Student: The target is a eukaryotic HIT domain-containing protein: MRSGLLVCKNQASSRLNIINLHFSSSSSGSSMASDSPTIFDKIINKEIPSKVVYEDDKVLAFRDINPAAPTHILVIPKVKDGLTGLSQAEERHTEILGHLLYAAKLVAKQEGLEGFRIVINDGPIAGQTVYHIHVHVLGGRELKWPPG

The starting minibinder is: DREERFDRIVAEVADELVAELGENPSWEEFRRFVRRHGRELVGGVARFVGREVSPETQDKVTEIALERVKGLKSSVRTLHKYVLDLMYLYFLSQ

Modelled complex:
Amino acid sequence: MRSGLLVCKNQASSRLNIINLHFSSSSSGSSMASDSPTIFDKIINKEIPSKVVYEDDKVLAFRDINPAAPTHILVIPKVKDGLTGLSQAEERHTEILGHLLYAAKLVAKQEGLEGFRIVINDGPIAGQTVYHIHVHVLGGRELKWPPG
Amino acid sequence: DREERFDRIVAEVADELVAELGENPSWEEFRRFVRRHGRELVGGVARFVGREVSPETQDKVTEIALERVKGLKSSVRTLHKYVLDLMYLYFLSQ
């Protein structure tokens, strides 16, 4: 039993307090090494609903649930192979990296984008939050410069 | 790790949902429960990943998650898992 939460007086307040207590516990994060699962594995394995727009044997592209532009699509490799981010790439990854960019181009064309931007965030300073490499495809409006 | 901890929290919150609604609530009963607790669920998920969000964002994310699971033929525990995983994904796709 958690520190006294069992005896909360209000049933609705007790359930709200229990929910807040559960989520107030921070994890040490998913910035760990190469093969730890992420939420993207649930998308690849179809364990949560997603809006897939392109898929082949190597990559999956799906709409971002929190879009930063009218078109916002993420392109990911189905097999992480140590690619937690771009900085972890080795020469052997050039083929999958090229395929990610090619798939991004195919998706941009399918979306009818007159212009688009590709972003890969690497590391927490760049805003990376899922440590499974992903390529953002942004379009459907004028995109500002500078990007940050 | 963070993913394992999040999944454990999802399961624990699901026990509270089932204790209140039973194992076979209607869609409307499930939706009402999620809306009633939406701000606390979204706020909690946001804080789990180190973010603070407005009540307006909390309501928006609740509705996005509910819309994504509407019409799915799954158990209440599975629908609940989907809702929390979608709330989590909302804050993580950067």
């Amino acid at each position: 039993m958690r520190s006294g939460l069992l005896v909360c007086k209000n049933q609705a307040s007790s359930r709200l307090n229990i929910i807040n207590l559960h989520f107030s516990s921070s994890s040490s994060g998913s910035s760990m090494a190469s093969d730890s699962p992420t939420i993207f594995d649930k998308i690849i394995n179809k364990e949560i609903p997603s809006k897939v727009v392109y898929e082949d044997d190597k990559v999956l592209a799906f709409r971002d649930i929190n879009p930063a532009a009218p078109t916002h699509i993420l392109v990911i490799p189905k097999v992480k192979d140590g690619l937690t981010g771009l900085s972890q790439a080795e020469e052997r990854h050039t083929e999958i990296l090229g395929h990610l960019l090619y798939a991004a181009k195919l998706v941009a064309k399918q979306e009818g984008l007159e212009g688009f931007r590709i972003v890969i965030n690497d590391g927490p300073i760049a805003g990376q939050t899922v440590y499974h490499i992903h390529v953002h495809v942004l379009g459907g409006r004028e995109l500002k410069w500078p990007p940050g | 790790d963070r993913e394992e901890r999040f999944d454990r929290i999802v399961a624990e919150v699901a026990d509270e949902l089932v204790a209140e609604l039973g194992e076979n609530p209607s869609w409307e009963e499930f939706r009402r429960f999620v809306r009633r607790h939406g701000r606390e669920l979204v706020g909690g998920v946001a804080r789990f990943v180190g973010r603070e969000v407005s009540p307006e964002t909390q309501d928006k994310v609740t509705e996005i998650a509910l819309e994504r699971v509407k019409g799915l033929k799954s158990s209440v525990r599975t629908l609940h898992k989907y809702v929390l995983d979608l709330m989590y994904l909302y804050f993580l796709s950067q």

Tutor: All structures and binding effects here are computed, so however plausible, they remain unmeasured predictions.

Student: What do the binder substitutions E20->A and R47->Q do?

Tutor: The design ranks about level with the start, which stays the parent. E20 only grazes target R15, and alanine has no lasting contact. Glutamine gives up R47's hydrogen bond to target N20, so that bond seems dispensable.

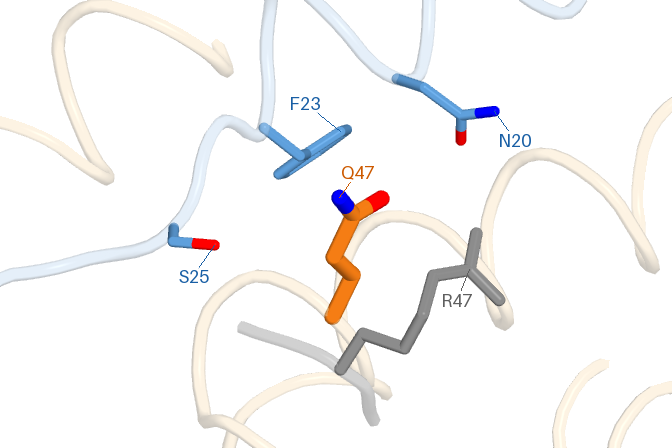
R47->Q near target N20 and F23, with the old side chain gray, the new one orange and target residues blue. In every panel, a dashed line is a polar contact in that particular model; only those that persist from model to model count as bonds in the text.

Student: What about V13->M in the first helix?

Tutor: The ranking is essentially unchanged. Valine rests against target I19, whereas methionine only brushes target I18. Binder R5 gains a hydrogen bond to target S27, but there is no net benefit.

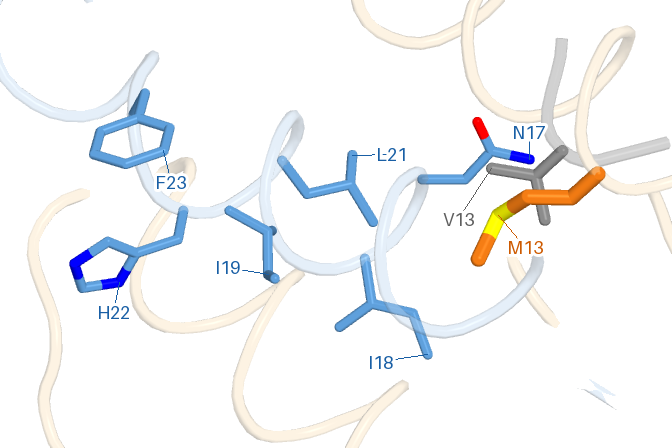
V13->M with target I18, I19, H22 and F23.

Student: And G44->A with R68->M?

Tutor: It ranks much like the parent. In the second helix, alanine's methyl group reaches target F23, which glycine hardly touches. In the third, R68 lies against target I65 and K51, uncomfortably pairing positive charges. Methionine removes that repulsion and contacts target S50 and I65, yet the pair brings no gain.

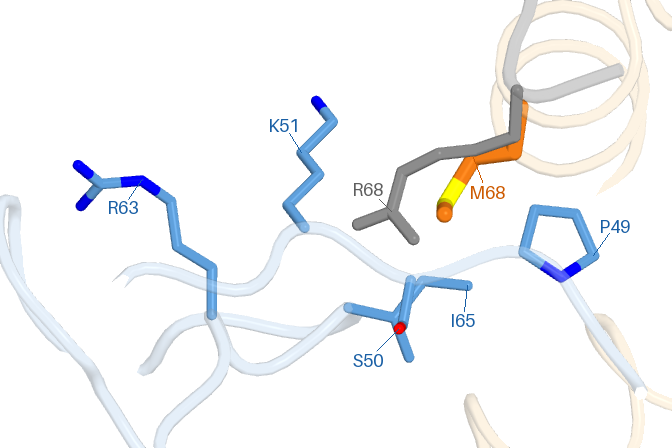
R68->M with target S50, K51 and I65.

Student: How does V45->F with L86->Y fare?

Tutor: Far worse than the parent. V45 sits against target F23, a contact phenylalanine fails to hold. L86, in the fourth helix, fits against target P49 and I65; tyrosine keeps I65 and hydrogen-bonds to the P49 backbone. Binder F6, Y82 and D85 each lose packing, so the larger rings may disturb the fit, though this design cannot apportion blame.

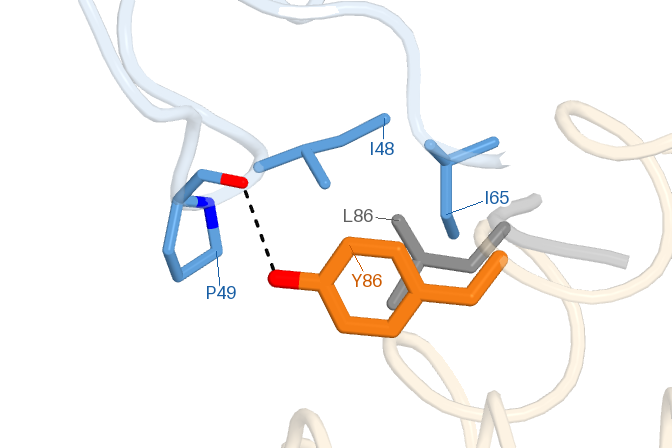
L86->Y with target I48, P49 and I65.

Student: What happens with D1->S and F6->M?

Tutor: This design ranks better and becomes the parent. D1 only skims target S36, F6 lies on target F23, and neither replacement holds a steady contact in this model. However, binder V13 now reaches target H22 and F23, R5 hydrogen-bonds to target S27, and binder K81 no longer sits near the like-charged target K42. Flexible methionine may let the first helix settle differently, but either substitution could be responsible.

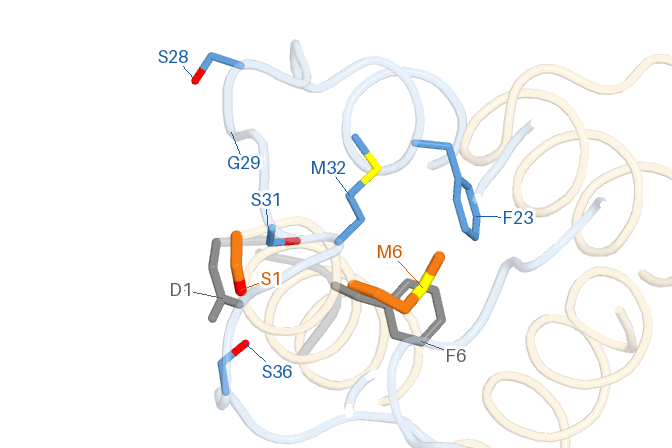
F6->M and D1->S with target F23, S31 and S36.

Student: What of S1->Y and L41->D?

Tutor: That ranks far worse. Neither residue at position 1 engages the target steadily. In the second helix, L41 covers target I19, while aspartate instead forms a salt bridge with target R15. Binder R5 and V13 also lose their new contacts with target S27 and H22. The likely cost is placing a charge where a hydrophobic side chain fits.

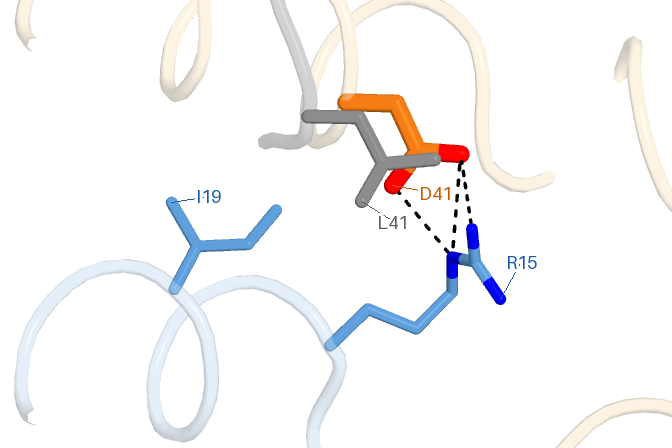
L41->D with target R15 and I19.

Student: And D85->E with Q94->R?

Tutor: The ranking holds steady. Glutamate keeps D85's salt bridge to target K42 and its contact with target I48, but loses target I39. At the binder's tail, arginine retains backbone hydrogen bonds to target T129 and H134, adding a salt bridge to target D64 and a bond to the target's N66 backbone. Such exposed polar contacts may gain little over contacts with water.

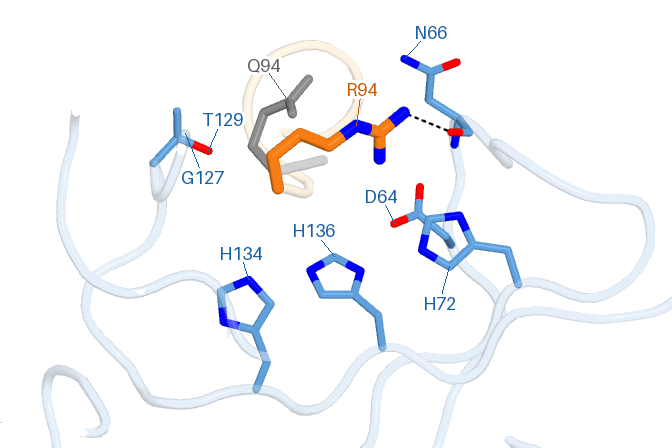
Q94->R with target D64, N66, T129 and H134.

Student: What does E20->Q do alone?

Tutor: It ranks about the same. In this parent, E20 forms a salt bridge with target R15. Glutamine keeps the touch without the charge, suggesting that the bridge contributes little.

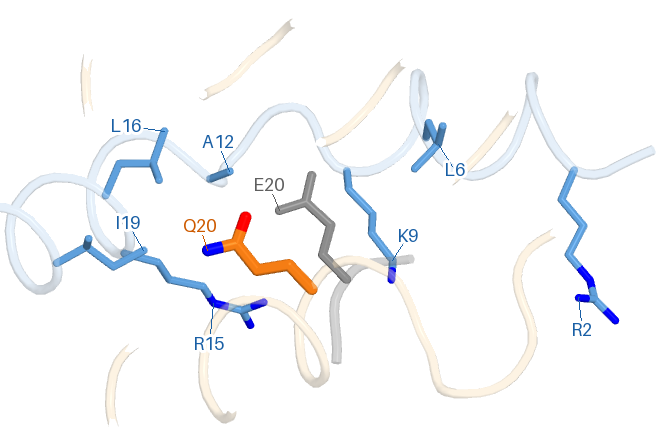
E20->Q with target R15, L16 and I19.

Student: How about R68->Y?

Tutor: It ranks better, and this is the new parent. Tyrosine keeps arginine's contacts with target K51 and I65, adds target P49 and S50, and removes the charge repulsion. Methionine also removed the charge, without a gain alongside G44->A, so the ring's broader coverage probably matters.

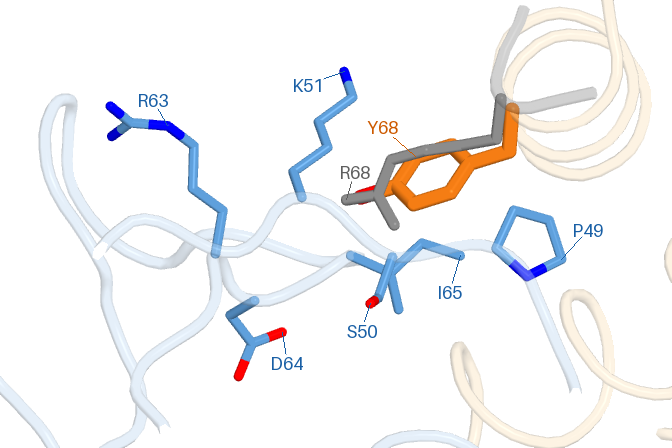
R68->Y with target P49, S50, K51 and I65.

Student: And L84->V in the fourth helix?

Tutor: There is no real change in rank. Both side chains only graze target F23, so shortening this one sacrifices little.

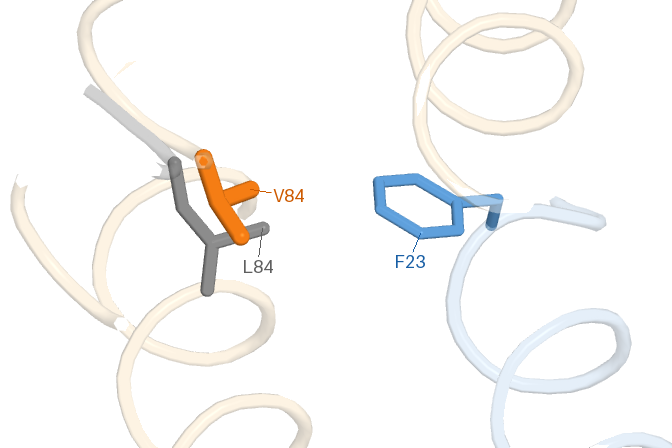
L84->V beside target F23.

Student: What about R5->K?

Tutor: Lysine ranks on a par with arginine. It preserves the hydrogen bond R5 now makes to the backbone of target S26 but loses the packing on target S27, while binder Q94 picks up target H136.

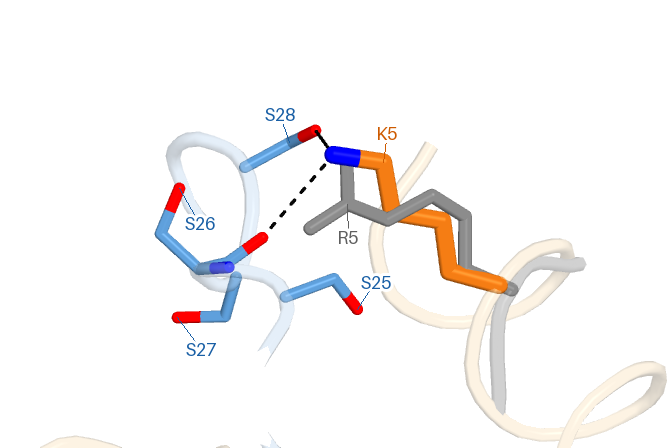
R5->K with target S25, S26 and S27.

Student: How does V45->F with L86->Y fare on this parent?

Tutor: Again it ranks far worse. This time F45 does contact target F23, and Y86 touches target I48, P49 and I65, still bonding to the P49 backbone. But binder M6 and V13, both on F23 in this parent, lose it, and Y68 loses P49. The bulky newcomers appear to displace their neighbors.

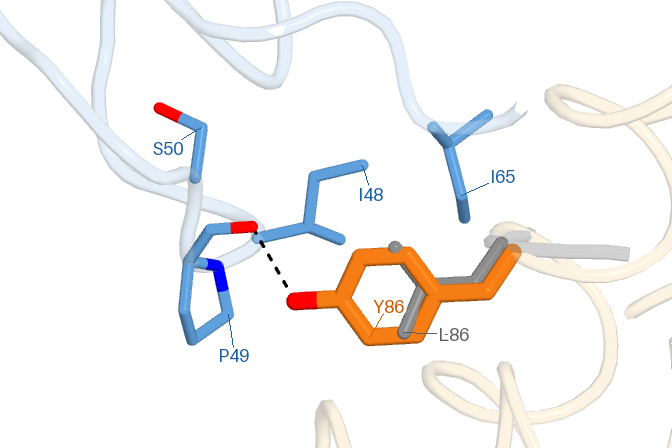
L86->Y with target I48, P49, S50 and I65.

Student: And L86->Y by itself?

Tutor: The design ranks worse, though less severely. Tyrosine keeps target P49 and I65 and adds its hydrogen bond, but binder Y68 loses P49, D85 loses packing on target K42, and R47 loses its bond to target N20. The ring probably crowds this site, and the steeper fall of the pair suggests V45->F adds harm of its own.

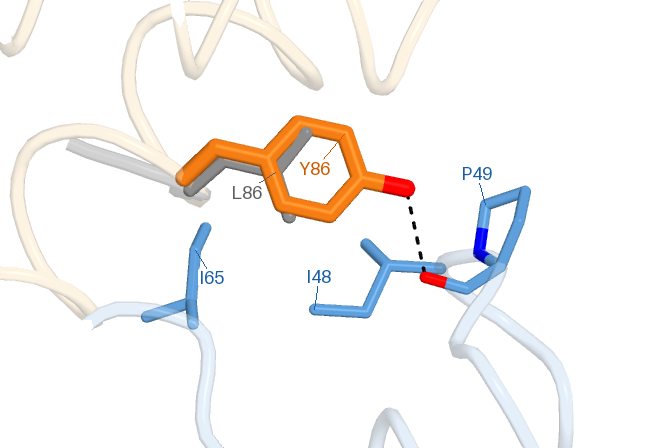
L86->Y alone, with target I48, P49 and I65.

Student: What does reversing a charge with R5->E do?

Tutor: The rank hardly moves. Glutamate loses the bond to target S26 and merely brushes target S25 and S27. Arginine's hold on this serine-rich loop therefore looks optional.

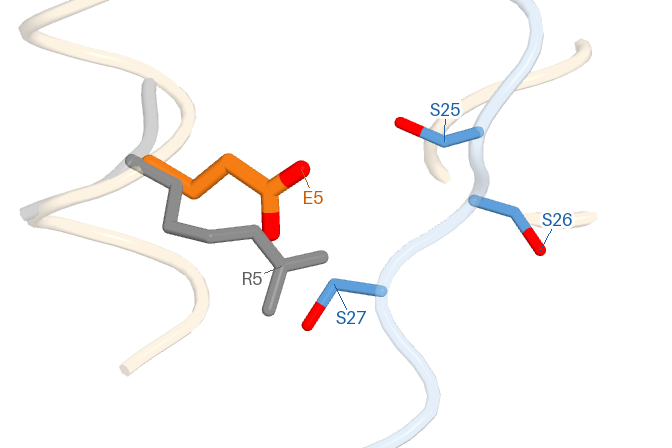
R5->E with target S25, S26 and S27.

Student: And R5->Q with L86->I?

Tutor: Together they rank worse. Glutamine only skims the target's serine loop. Isoleucine keeps target I65 but misses P49, and binder Y90 loses both its packing on I65 and its hydrogen bond to target N66. Since position 5 tolerates lysine and glutamate, L86->I is the likelier cause, perhaps because branching near the backbone gives the wrong shape.

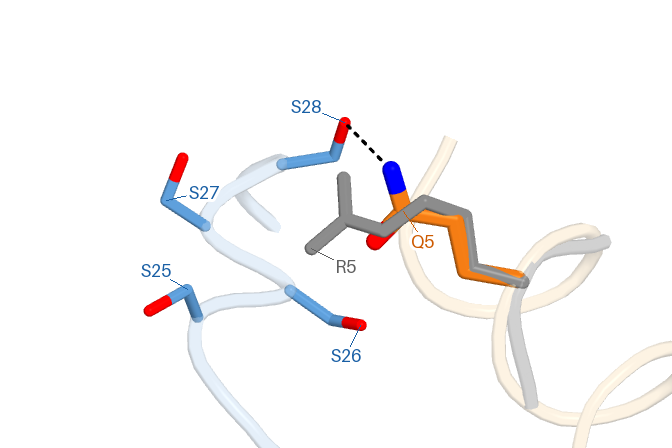
R5->Q with target S26, S27 and S28.

Student: What comes of L17->Y with Y88->M?

Tutor: A design that ranks worse. L17 grazes target I19, and tyrosine there finds no stable contact. Y88 rests on target I39, which methionine scarcely reaches. Binder V13 also loses target F23, and L92 loses target V130. Thinner hydrophobic coverage is a plausible cause, but neither substitution is isolated.

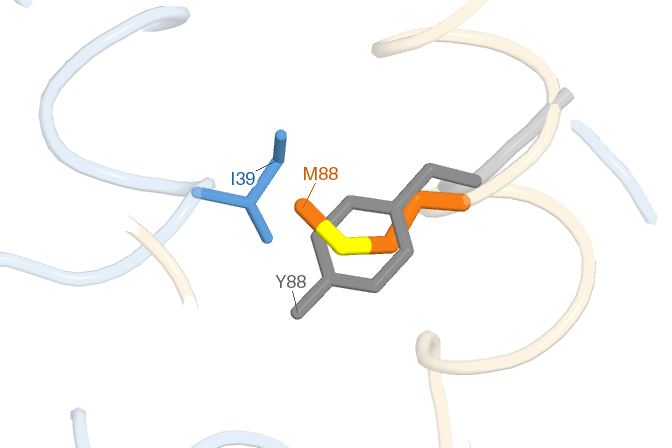
Y88->M beside target I39.

Student: What about S1->D, restoring the starting residue?

Tutor: It ranks level with the parent. Serine brushes target S31, and aspartate brushes S31 and S36. This suggests that F6->M supplied the earlier gain when the two changed together.

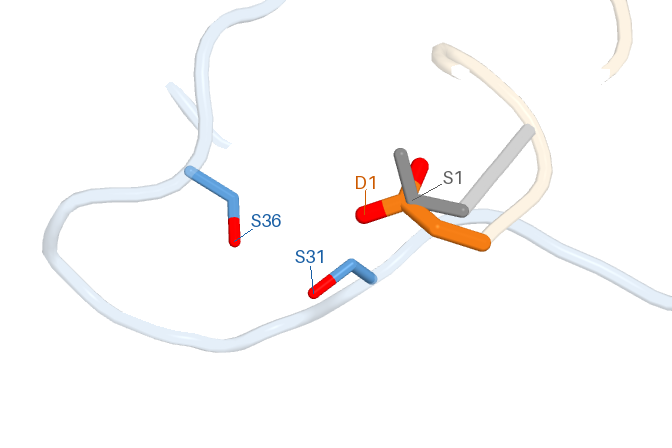
S1->D with target S31 and S36.

Student: And E40->H in the second helix?

Tutor: The ranking stays about where it is. Both residues lie against target L16, so the negative charge seems unnecessary. Binder E16 gains a salt bridge to target R15, to no evident advantage.

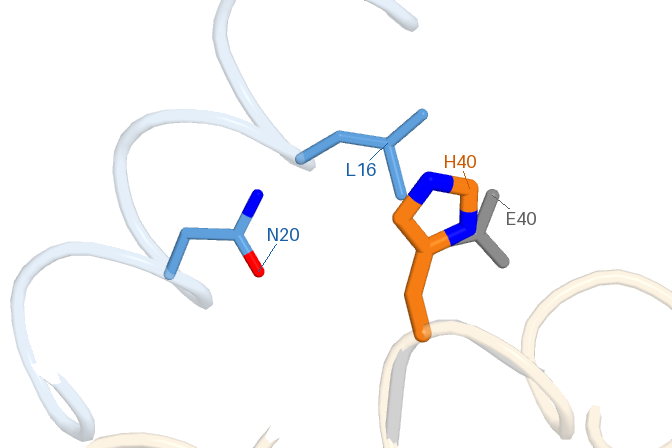
E40->H with target L16 and N20.

Student: Which design is best overall?

Tutor: The one carrying D1->S, F6->M and R68->Y, which ranks far better than the start and has a confidently predicted interface: SREERMDRIVAEVADELVAELGENPSWEEFRRFVRRHGRELVGGVARFVGREVSPETQDKVTEIALEYVKGLKSSVRTLHKYVLDLMYLYFLSQ

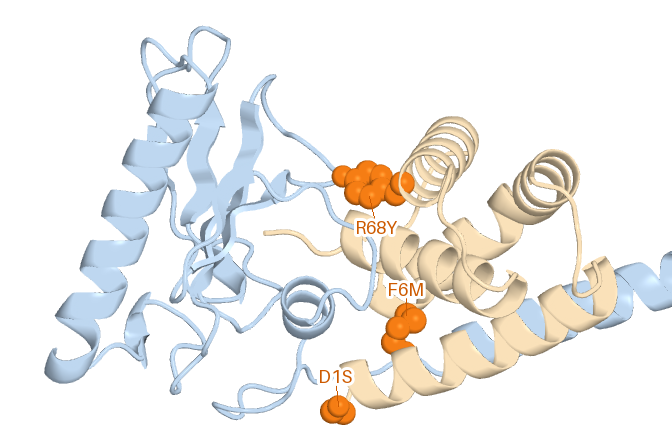
The final complex, target pale blue and binder pale orange, with side chains that differ from the start as orange spheres.

Student: What does this target want from a binder?

Tutor: The predictions favor well-fitted hydrophobic coverage of two regions. On the target helix bearing I19, H22 and F23, they favor moderately sized nonpolar side chains, as in binder M6, I9, V13, L41 and V45. On the target patch around I39, I48, P49 and I65, they favor tyrosine at binder 68 and leucine at 86, alongside Y82, Y88, L89 and Y90. Binder D7 and D85 pair with target K42, though neither charge is tested by removal.

Binder positions 1, 5, 20, 40 and 84 look tolerant, and extra peripheral polar contacts bring little predicted binding strength. The predictions argue against tyrosine at 86 and, less directly, isoleucine there, a ring at 45, a charge at 41, L17->Y combined with Y88->M, and arginine at 68 beside target K51.